# Shaping a nanobody against a restriction endonuclease

The starting design was a 117-residue nanobody that lay across helices, strands and loops of a bacterial type II restriction endonuclease. Every structure and outcome here was predicted, and none was measured.

Target sequence: FGTQAKTEGKKKPDFLFPGSEEYHAMDESGNFIFQTEKLTMLGSKTTCKDRWRQVLNEADRIPHKHLFTLQEGISDTQIQEMSDENLTLVVPKESVKTFGTFGKTHVLTLENFIKYIKSQQVS

Starting nanobody: EVQLVESGGGLVQPGRSLTLSCAASGSISEFDSWGWYRQAPGKQRELVAAINFDEESEADSVKGRFTISRDNAKNSIYLQMNSLRPEDTALYYCARVSLIKGAREYWGQGTQVTVSS

Predicted complex (target, then binder):
Amino acid sequence: FGTQAKTEGKKKPDFLFPGSEEYHAMDESGNFIFQTEKLTMLGSKTTCKDRWRQVLNEADRIPHKHLFTLQEGISDTQIQEMSDENLTLVVPKESVKTFGTFGKTHVLTLENFIKYIKSQQVS
Amino acid sequence: EVQLVESGGGLVQPGRSLTLSCAASGSISEFDSWGWYRQAPGKQRELVAAINFDEESEADSVKGRFTISRDNAKNSIYLQMNSLRPEDTALYYCARVSLIKGAREYWGQGTQVTVSS
Repeated sequence: FGTQAKTEGKKKPDFLFPGSEEYHAMDESGNFIFQTEKLTMLGSKTTCKDRWRQVLNEADRIPHKHLFTLQEGISDTQIQEMSDENLTLVVPKESVKTFGTFGKTHVLTLENFIKYIKSQQVS
Repeated sequence: EVQLVESGGGLVQPGRSLTLSCAASGSISEFDSWGWYRQAPGKQRELVAAINFDEESEADSVKGRFTISRDNAKNSIYLQMNSLRPEDTALYYCARVSLIKGAREYWGQGTQVTVSS
């Protein structure tokens, strides 16, 4: 951080879509000029354990959080806790089979996440 | 606003089949997850079958007897229930889960399935 956005933001997500410039874009009055509903964030953690809650503090403009993880077999109870906090796990497609039935409905594959991001891009 | 309406429930004998339908009104997204849930008296609500984009799954308790499907042209999902057993008796709900924006669950009112001789 070296600006207002750095000092107000406790943590940055690993990825912002379409990008950091759109996330921070403001007019002269300090109003955001890029539509918040067109912003998406993705954090990443190799393993989640208790650290997934850290992602909830990233990208304050974006209420629906996404976290990419390689961790397999995350319990339905933990995925329920994440969902209750407005966080969706993003996982490799091959990992989906390791989750319980609730997890299978409440995780997003990385492939589908990328497909969504591409669908949101406008020339 | 999305509204979900289930239909197709009823009283059936063990061993018979039923098809449940869930019609969605309003705009739906291909990136949302859909599921059938059930709740029997005195039990917790459980997920029975789900479809996430192109991937279908079912709970172990229904072991290949139930199949979820989607018809995008009709904005509908279905639950084909074969070889019904008395323990399948429950109120069945259709649900939609947003995975992209607005972490929001939409629920139908439920349709009763009763399996009894």

Numbering runs sequentially along each chain, not by an antibody scheme.

All three binding loops took part. In CDR1, Phe31 rested on target Lys115 and Tyr116, while CDR2 lay along the stretch around target Thr105. CDR3 formed backbone hydrogen bonds to target His64, His66 and Thr88, with its Leu99 against target Thr88, His106 and Leu108.

Each mutant was built from, and compared with, the best nanobody so far: the parent sequence.

## 1. Phe31 to Tyr and Ala103 to Ser

Let's talk about Phe31 to Tyr with Ala103 to Ser. The pair left predicted binding about the same. Tyr31 stayed on target Tyr116 and traded packing on Lys115 for a hydrogen bond to Ser119. In CDR3, Ser103 bonded to target Ser83 and Asn86. The extra bonds brought no net benefit, so the parent sequence stood.

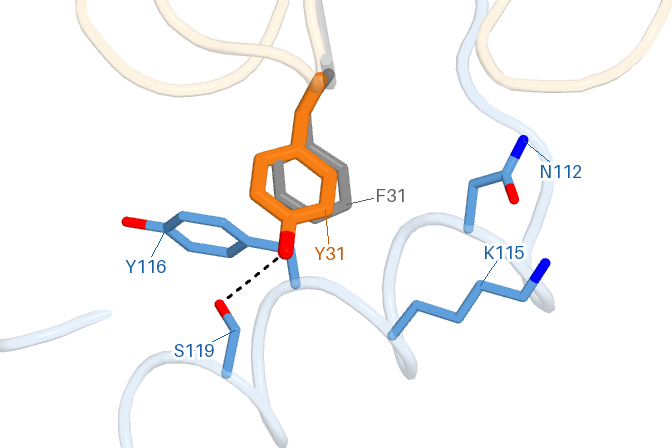
Phe31 to Tyr, with the old side chain gray, the new one orange, and target Lys115, Tyr116 and Ser119 blue. In every panel, a dashed line is a polar contact in that particular model; the text counts only contacts that most of the models share.

## 2. Glu30 to Arg and Leu99 to Tyr

The Glu30 to Arg, Leu99 to Tyr mutant showed far poorer predicted binding and was dropped. Glu30, in CDR1, had only brushed target Lys115, whereas Leu99 had been closely seated. Tyrosine may have been too bulky there, but the mutant could not be placed reliably, leaving no new contacts to interpret.

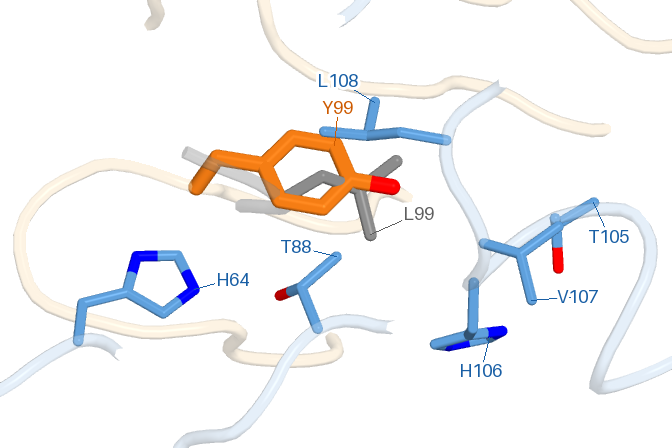
Leu99 to Tyr, with target Thr88, His106 and Leu108.

## 3. Ala50 to Trp and Glu55 to Tyr

Carrying Ala50 to Trp and Glu55 to Tyr in CDR2, the binder was predicted to attach more firmly. Trp50 reached beyond target Thr105 to His106, and Tyr55 settled on target Val96, which glutamate had only grazed. A ring plausibly suited that nonpolar side chain better than a charge, though this mutant could not separate the substitutions. Both entered the parent sequence.

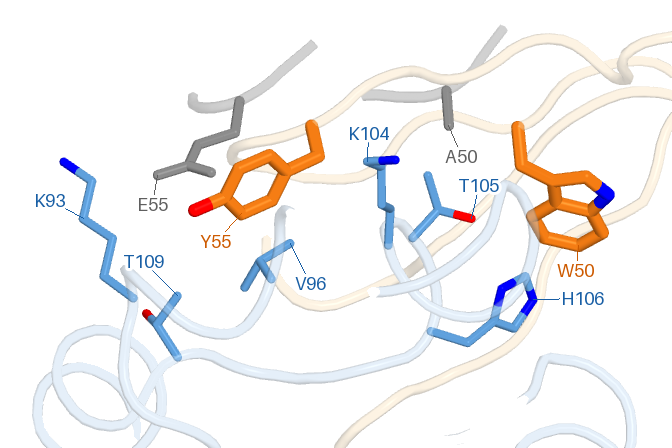
Ala50 to Trp and Glu55 to Tyr, with target Val96, Thr105 and His106.

## 4. Val97 to Thr and Lys101 to Ser

Consider Val97 to Thr with Lys101 to Ser, both in CDR3. They hurt predicted binding and were discarded. Thr97 made closer contact with target His106, but Ser101 lost the hydrogen bonds to target Glu37, His64 and Tyr116. Serine was probably too short to stand in for lysine.

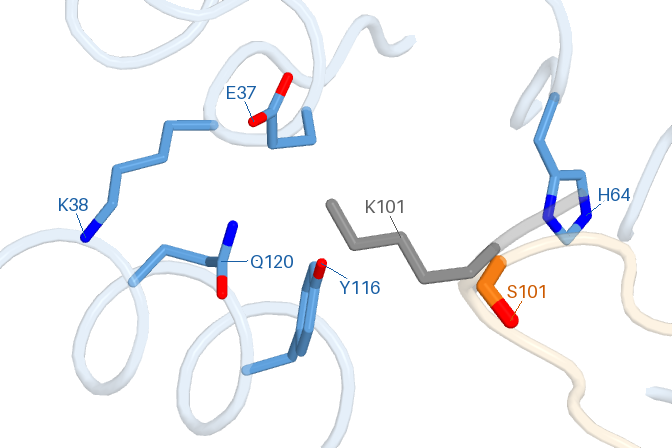
Lys101 to Ser, with target Glu37, His64 and Tyr116.

## 5. Ala103 to Ser

The Ala103 to Ser mutant showed better predicted binding and became the parent sequence. Serine lay against target Asn86 as alanine had, but without the backbone hydrogen bond. The contacts did not explain the gain.

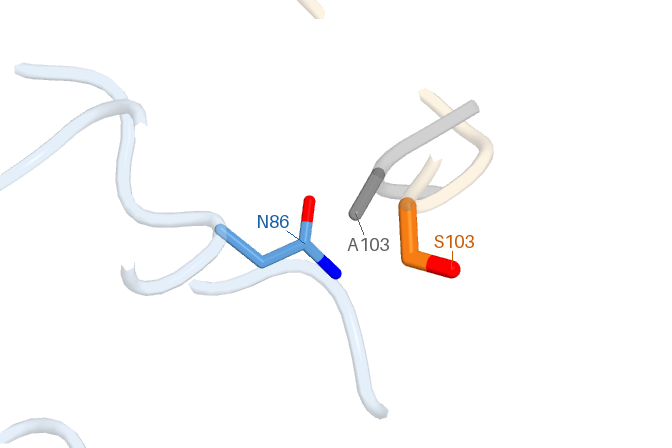
Ala103 to Ser, with target Asn86.

## 6. Glu58 to Ser and Lys101 to Tyr

With Glu58 to Ser and Lys101 to Tyr, the binder was expected to attach less firmly. Position 58, in CDR2, lost its backbone bond to target Thr101. Tyr101 still leaned on target Tyr116 but did not replace lysine's bond to the Glu37 backbone. Neither substitution was kept.

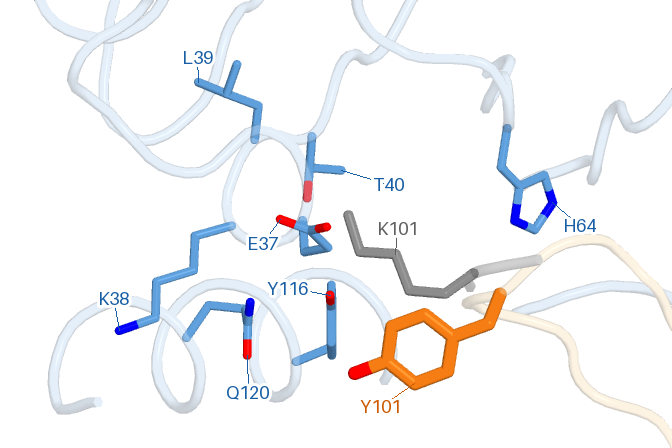
Lys101 to Tyr, with target Glu37, His64 and Tyr116.

## 7. Ser57 to Asn and Lys101 to Tyr

Take Ser57 to Asn with Lys101 to Tyr. This pair hurt predicted binding badly and was rejected. In CDR2, Asn57 lost serine's hydrogen bond and packing with target Thr101. Tyr101 lost the bond to target Glu37 and only skimmed His64 and Tyr116. The whole nanobody shifted, perhaps because two separate footholds loosened together.

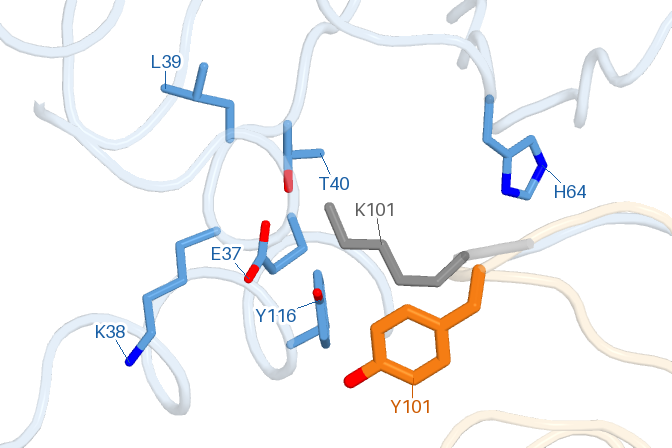
Lys101 to Tyr, with target Glu37, Leu39, His64 and Tyr116.

## 8. Glu30 to Arg

The Glu30 to Arg mutant showed poorer computed binding and was set aside. In this parent sequence, Glu30 formed a salt bridge with target Lys115. Arginine found no lasting partner, as might be expected of one positive charge near another. The larger loss in mutant 2 suggested that Tyr99 had done additional harm, although the parent sequences differed.

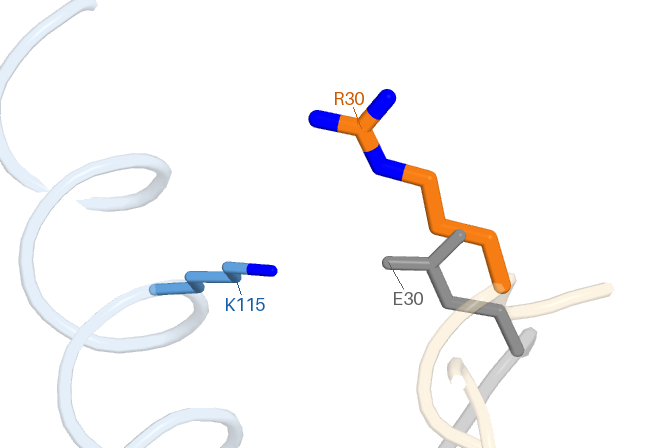
Glu30 to Arg, with target Lys115.

## 9. Glu58 to Ser

Carrying Glu58 to Ser alone, the binder was predicted to attach about as firmly, and the parent sequence stayed. The bond to target Thr101 survived, since it came from the binder's backbone. This pointed to Tyr101 as the likely liability in mutant 6.

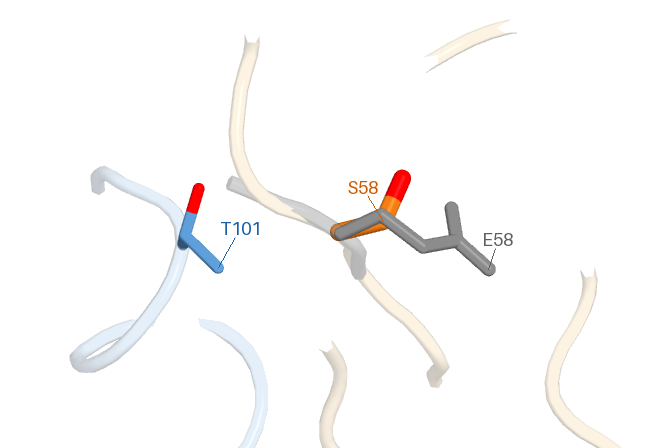
Glu58 to Ser, with target Thr101.

## 10. Ser57 to Leu

Let's talk about Ser57 to Leu. It made little difference to predicted binding and was not adopted. Lacking a hydroxyl, leucine gave up the bond to target Thr101 and lay against Lys104 instead. Glu30's salt bridge also disappeared, but new contacts, including Phe53 on target Asn112, may have compensated.

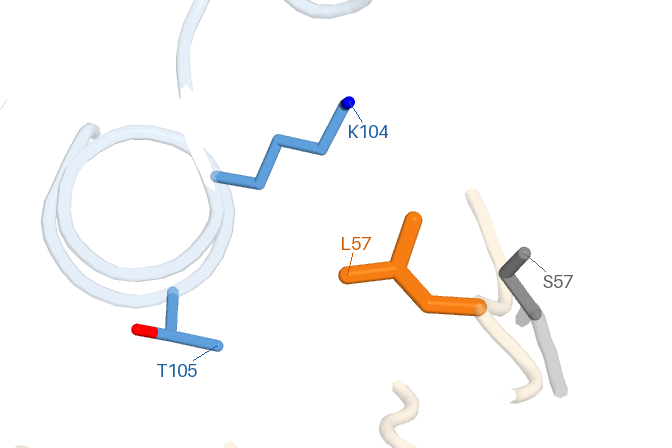
Ser57 to Leu, with target Lys104 and Thr105 and the old binder overlaid on the new pose.

## 11. Ile100 to Phe

The Ile100 to Phe mutant showed weaker predicted binding and was dropped. This CDR3 ring kept isoleucine's contacts with target Leu108 and Tyr116 and added Phe113. Elsewhere, however, binder Glu30 lost its salt bridge, and Phe31 and Asn52 lost packing. Accommodating the ring may have disturbed the other loops.

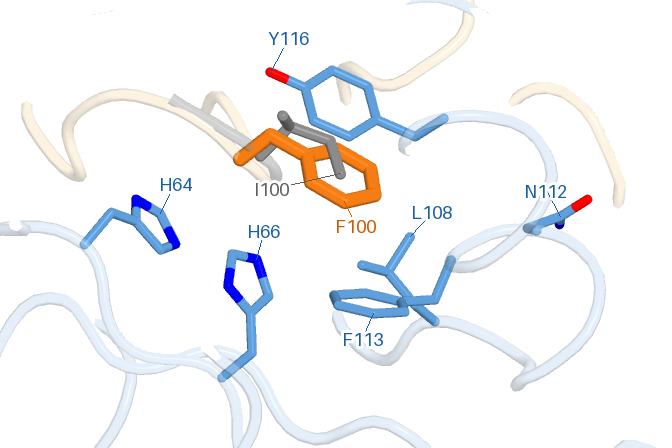
Ile100 to Phe, with target Leu108, Phe113 and Tyr116.

## 12. Trp50 to Ala and Glu58 to Ser

With Trp50 to Ala and Glu58 to Ser, the binder was predicted to hold more firmly, and both substitutions joined the parent sequence. Ser58 kept the backbone bond to target Thr101. Ala50 still touched target Thr105 but withdrew from His106, which gained a hydrogen bond with binder Ser33.

Because Ser58 alone had been neutral, removing tryptophan probably drove the gain, perhaps by making room for that bond. In hindsight, Tyr55 was the likelier contributor in mutant 3.

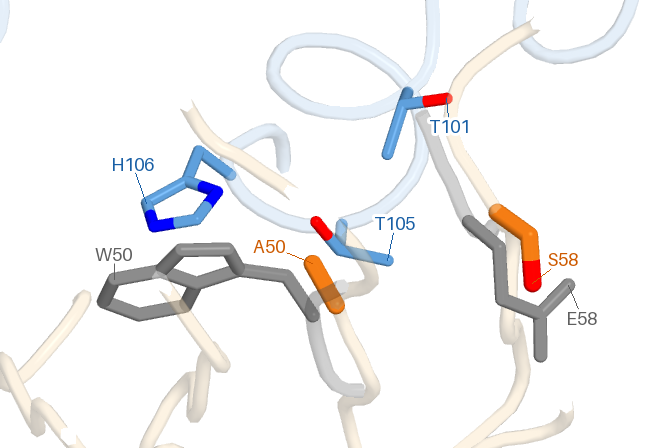
Trp50 to Ala and Glu58 to Ser, with target Thr101, Thr105 and His106.

## 13. Ile100 to Thr and Gly102 to Asn

Consider Ile100 to Thr with Gly102 to Asn. Modelled binding hardly changed, so the parent sequence remained. Threonine, branched like isoleucine, preserved the contact with target Tyr116. Further along CDR3, Asn102 exchanged glycine's backbone bond to target His64 for packing against Pro63.

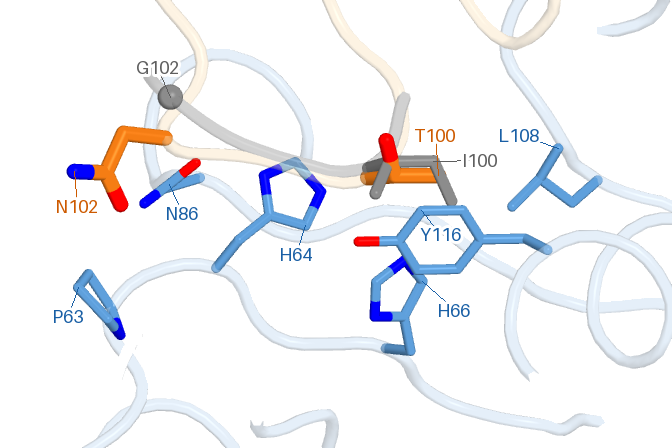
Ile100 to Thr and Gly102 to Asn, with target Pro63, His64 and Tyr116.

## 14. Phe53 to Gln

The Phe53 to Gln mutant showed essentially unchanged predicted binding and was not retained. This CDR2 ring had touched target Asn112 and Lys115 in the starting design but by now had no persistent contact. Glutamine only brushed those residues, so there was apparently little to lose or gain.

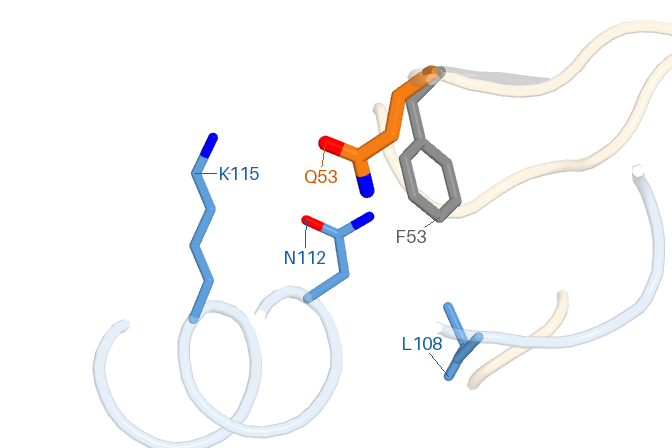
Phe53 to Gln, with target Leu108, Asn112 and Lys115.

## 15. Ser58 to Gln

Carrying Ser58 to Gln, the binder was expected to attach with similar firmness, and serine stayed. Glutamine made the same backbone bond to target Thr101 as serine and glutamate, again suggesting that the side chain mattered little here.

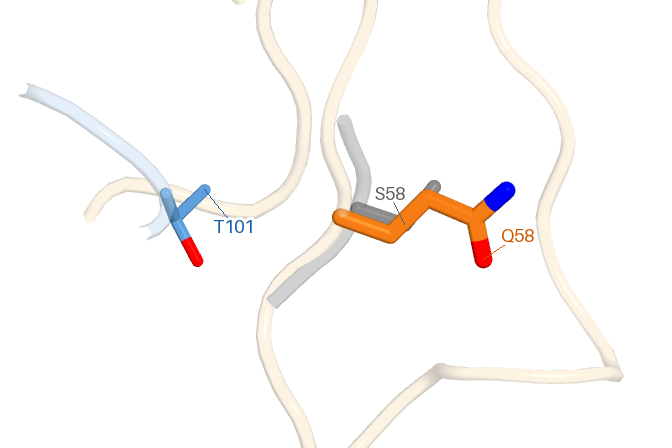
Ser58 to Gln, with target Thr101.

## 16. Phe31 to Gln and Ile100 to His

Take Phe31 to Gln with Ile100 to His. Together they hurt predicted binding and were discarded. Phe31 had rested on target Asn112 and Tyr116, whereas glutamine scarcely reached the latter. His100 kept target Tyr116 and added Leu108, but binder Glu30 lost its salt bridge and Ser33 its bond to target His106. Losing one ring or introducing the other could each have been responsible.

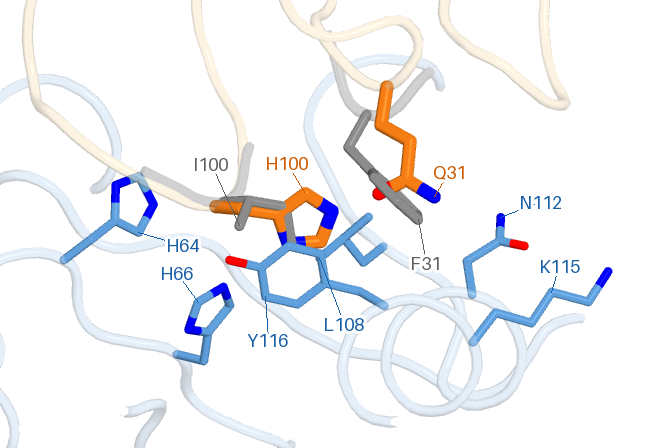
Phe31 to Gln and Ile100 to His, with target Leu108, Asn112 and Tyr116.

## 17. Phe31 to Thr and Leu99 to Ser

The Phe31 to Thr, Leu99 to Ser mutant showed much poorer predicted binding and was rejected. Thr31 still contacted target Asn112 and Tyr116 and added Lys115. Ser99 bonded to the backbone of target His106, but lost leucine's packing on Thr88 and His106 and its backbone bonds to His64 and His66. The nanobody also moved. Leucine's bulk may have held CDR3 in position, although neither substitution was tried alone.

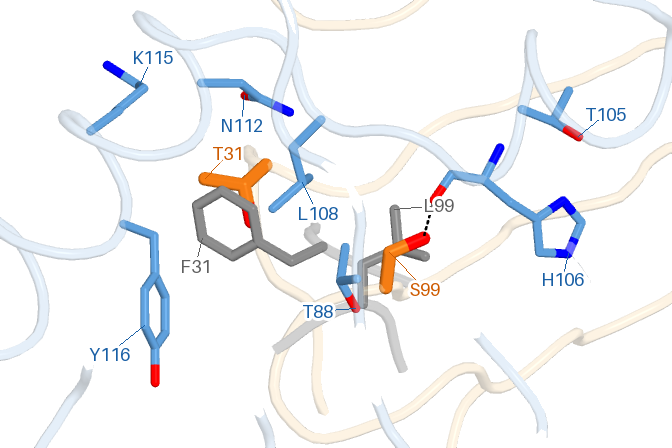
Phe31 to Thr and Leu99 to Ser, with target Thr88, His106, Leu108 and Tyr116.

## 18. Ala50 to Leu and Lys101 to Asn

With Ala50 to Leu and Lys101 to Asn, the binder was predicted to attach far less firmly, and neither was kept. Leu50 spread from target Thr105 onto Phe102 and His106, while binder Ser33 lost its bond to that histidine. The shorter Asn101 no longer bonded to the backbone of target Glu37. Crowding and lost reach may both have contributed.

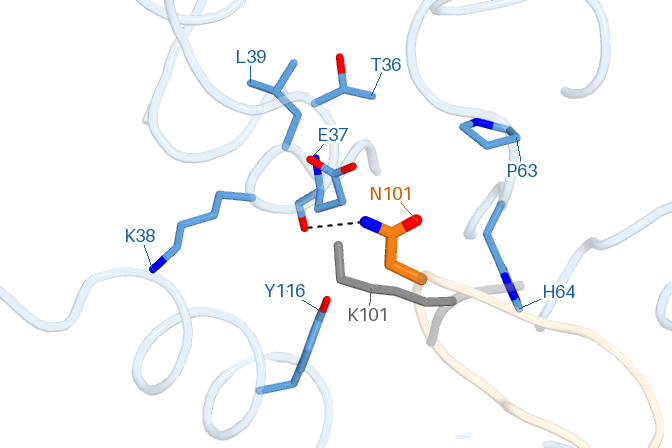
Lys101 to Asn, with target Glu37, His64 and Tyr116.

## 19. Glu30 to Arg and Asn52 to Ile

Let's talk about Glu30 to Arg with Asn52 to Ile. The pair sharply reduced predicted binding and was dropped. Arg30 again forfeited the salt bridge to target Lys115. In CDR2, Ile52 touched target Thr105 but lacked an amide to bond to its backbone, and binder Asp54 and Ser57 lost hydrogen bonds too. The loss exceeded that of Arg30 alone in an earlier parent sequence, suggesting that Asn52 mattered.

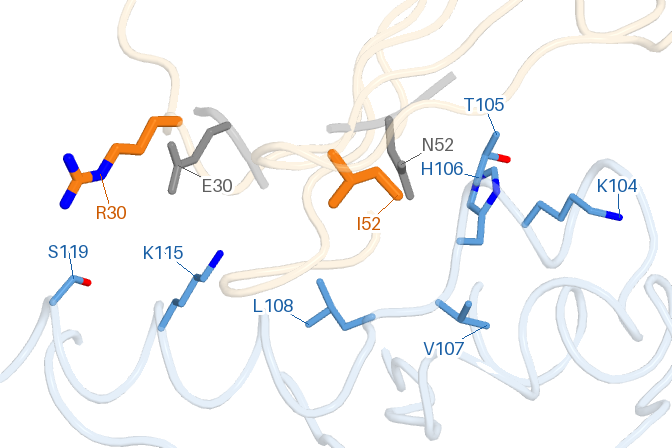
Glu30 to Arg and Asn52 to Ile, with target Thr105, Lys115 and Ser119.

## The final design

Mutant 12 was the best overall, differing from the start by Glu55 to Tyr, Glu58 to Ser and Ala103 to Ser. Its predicted binding was far better than the starting design's, and its interface was modelled with confidence.

Final nanobody: EVQLVESGGGLVQPGRSLTLSCAASGSISEFDSWGWYRQAPGKQRELVAAINFDYESSADSVKGRFTISRDNAKNSIYLQMNSLRPEDTALYYCARVSLIKGSREYWGQGTQVTVSS

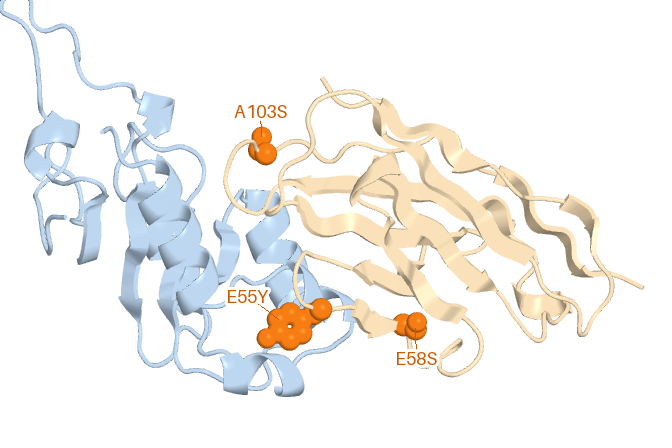
The final complex, with the target pale blue, the binder pale orange and the side chains that differ from the start as orange spheres.

## What this target wants from a binder

In CDR3, the predictions favored a medium-sized nonpolar side chain, Leu99, against target Thr88, His106 and Leu108, and the long, positive Lys101 reaching the backbone of target Glu37. Compact, branched residues suited position 100, and serine suited 103. In CDR1, they favored acidic Glu30 opposite target Lys115 and an aromatic ring at 31 on target Tyr116.

In CDR2, the preferred combination was a small residue at 50, Asn52 bonding to target Thr105, and Tyr55 on target Val96 and Thr109. Binder positions 53 and 58 tolerated change, and 57 accepted leucine.

The predictions argued against arginine at 30 and bulky rings at 100. Every mutant that replaced Asn52, Leu99 or Lys101 also fared worse, always alongside a second substitution, so the predictions favored leaving those residues in place.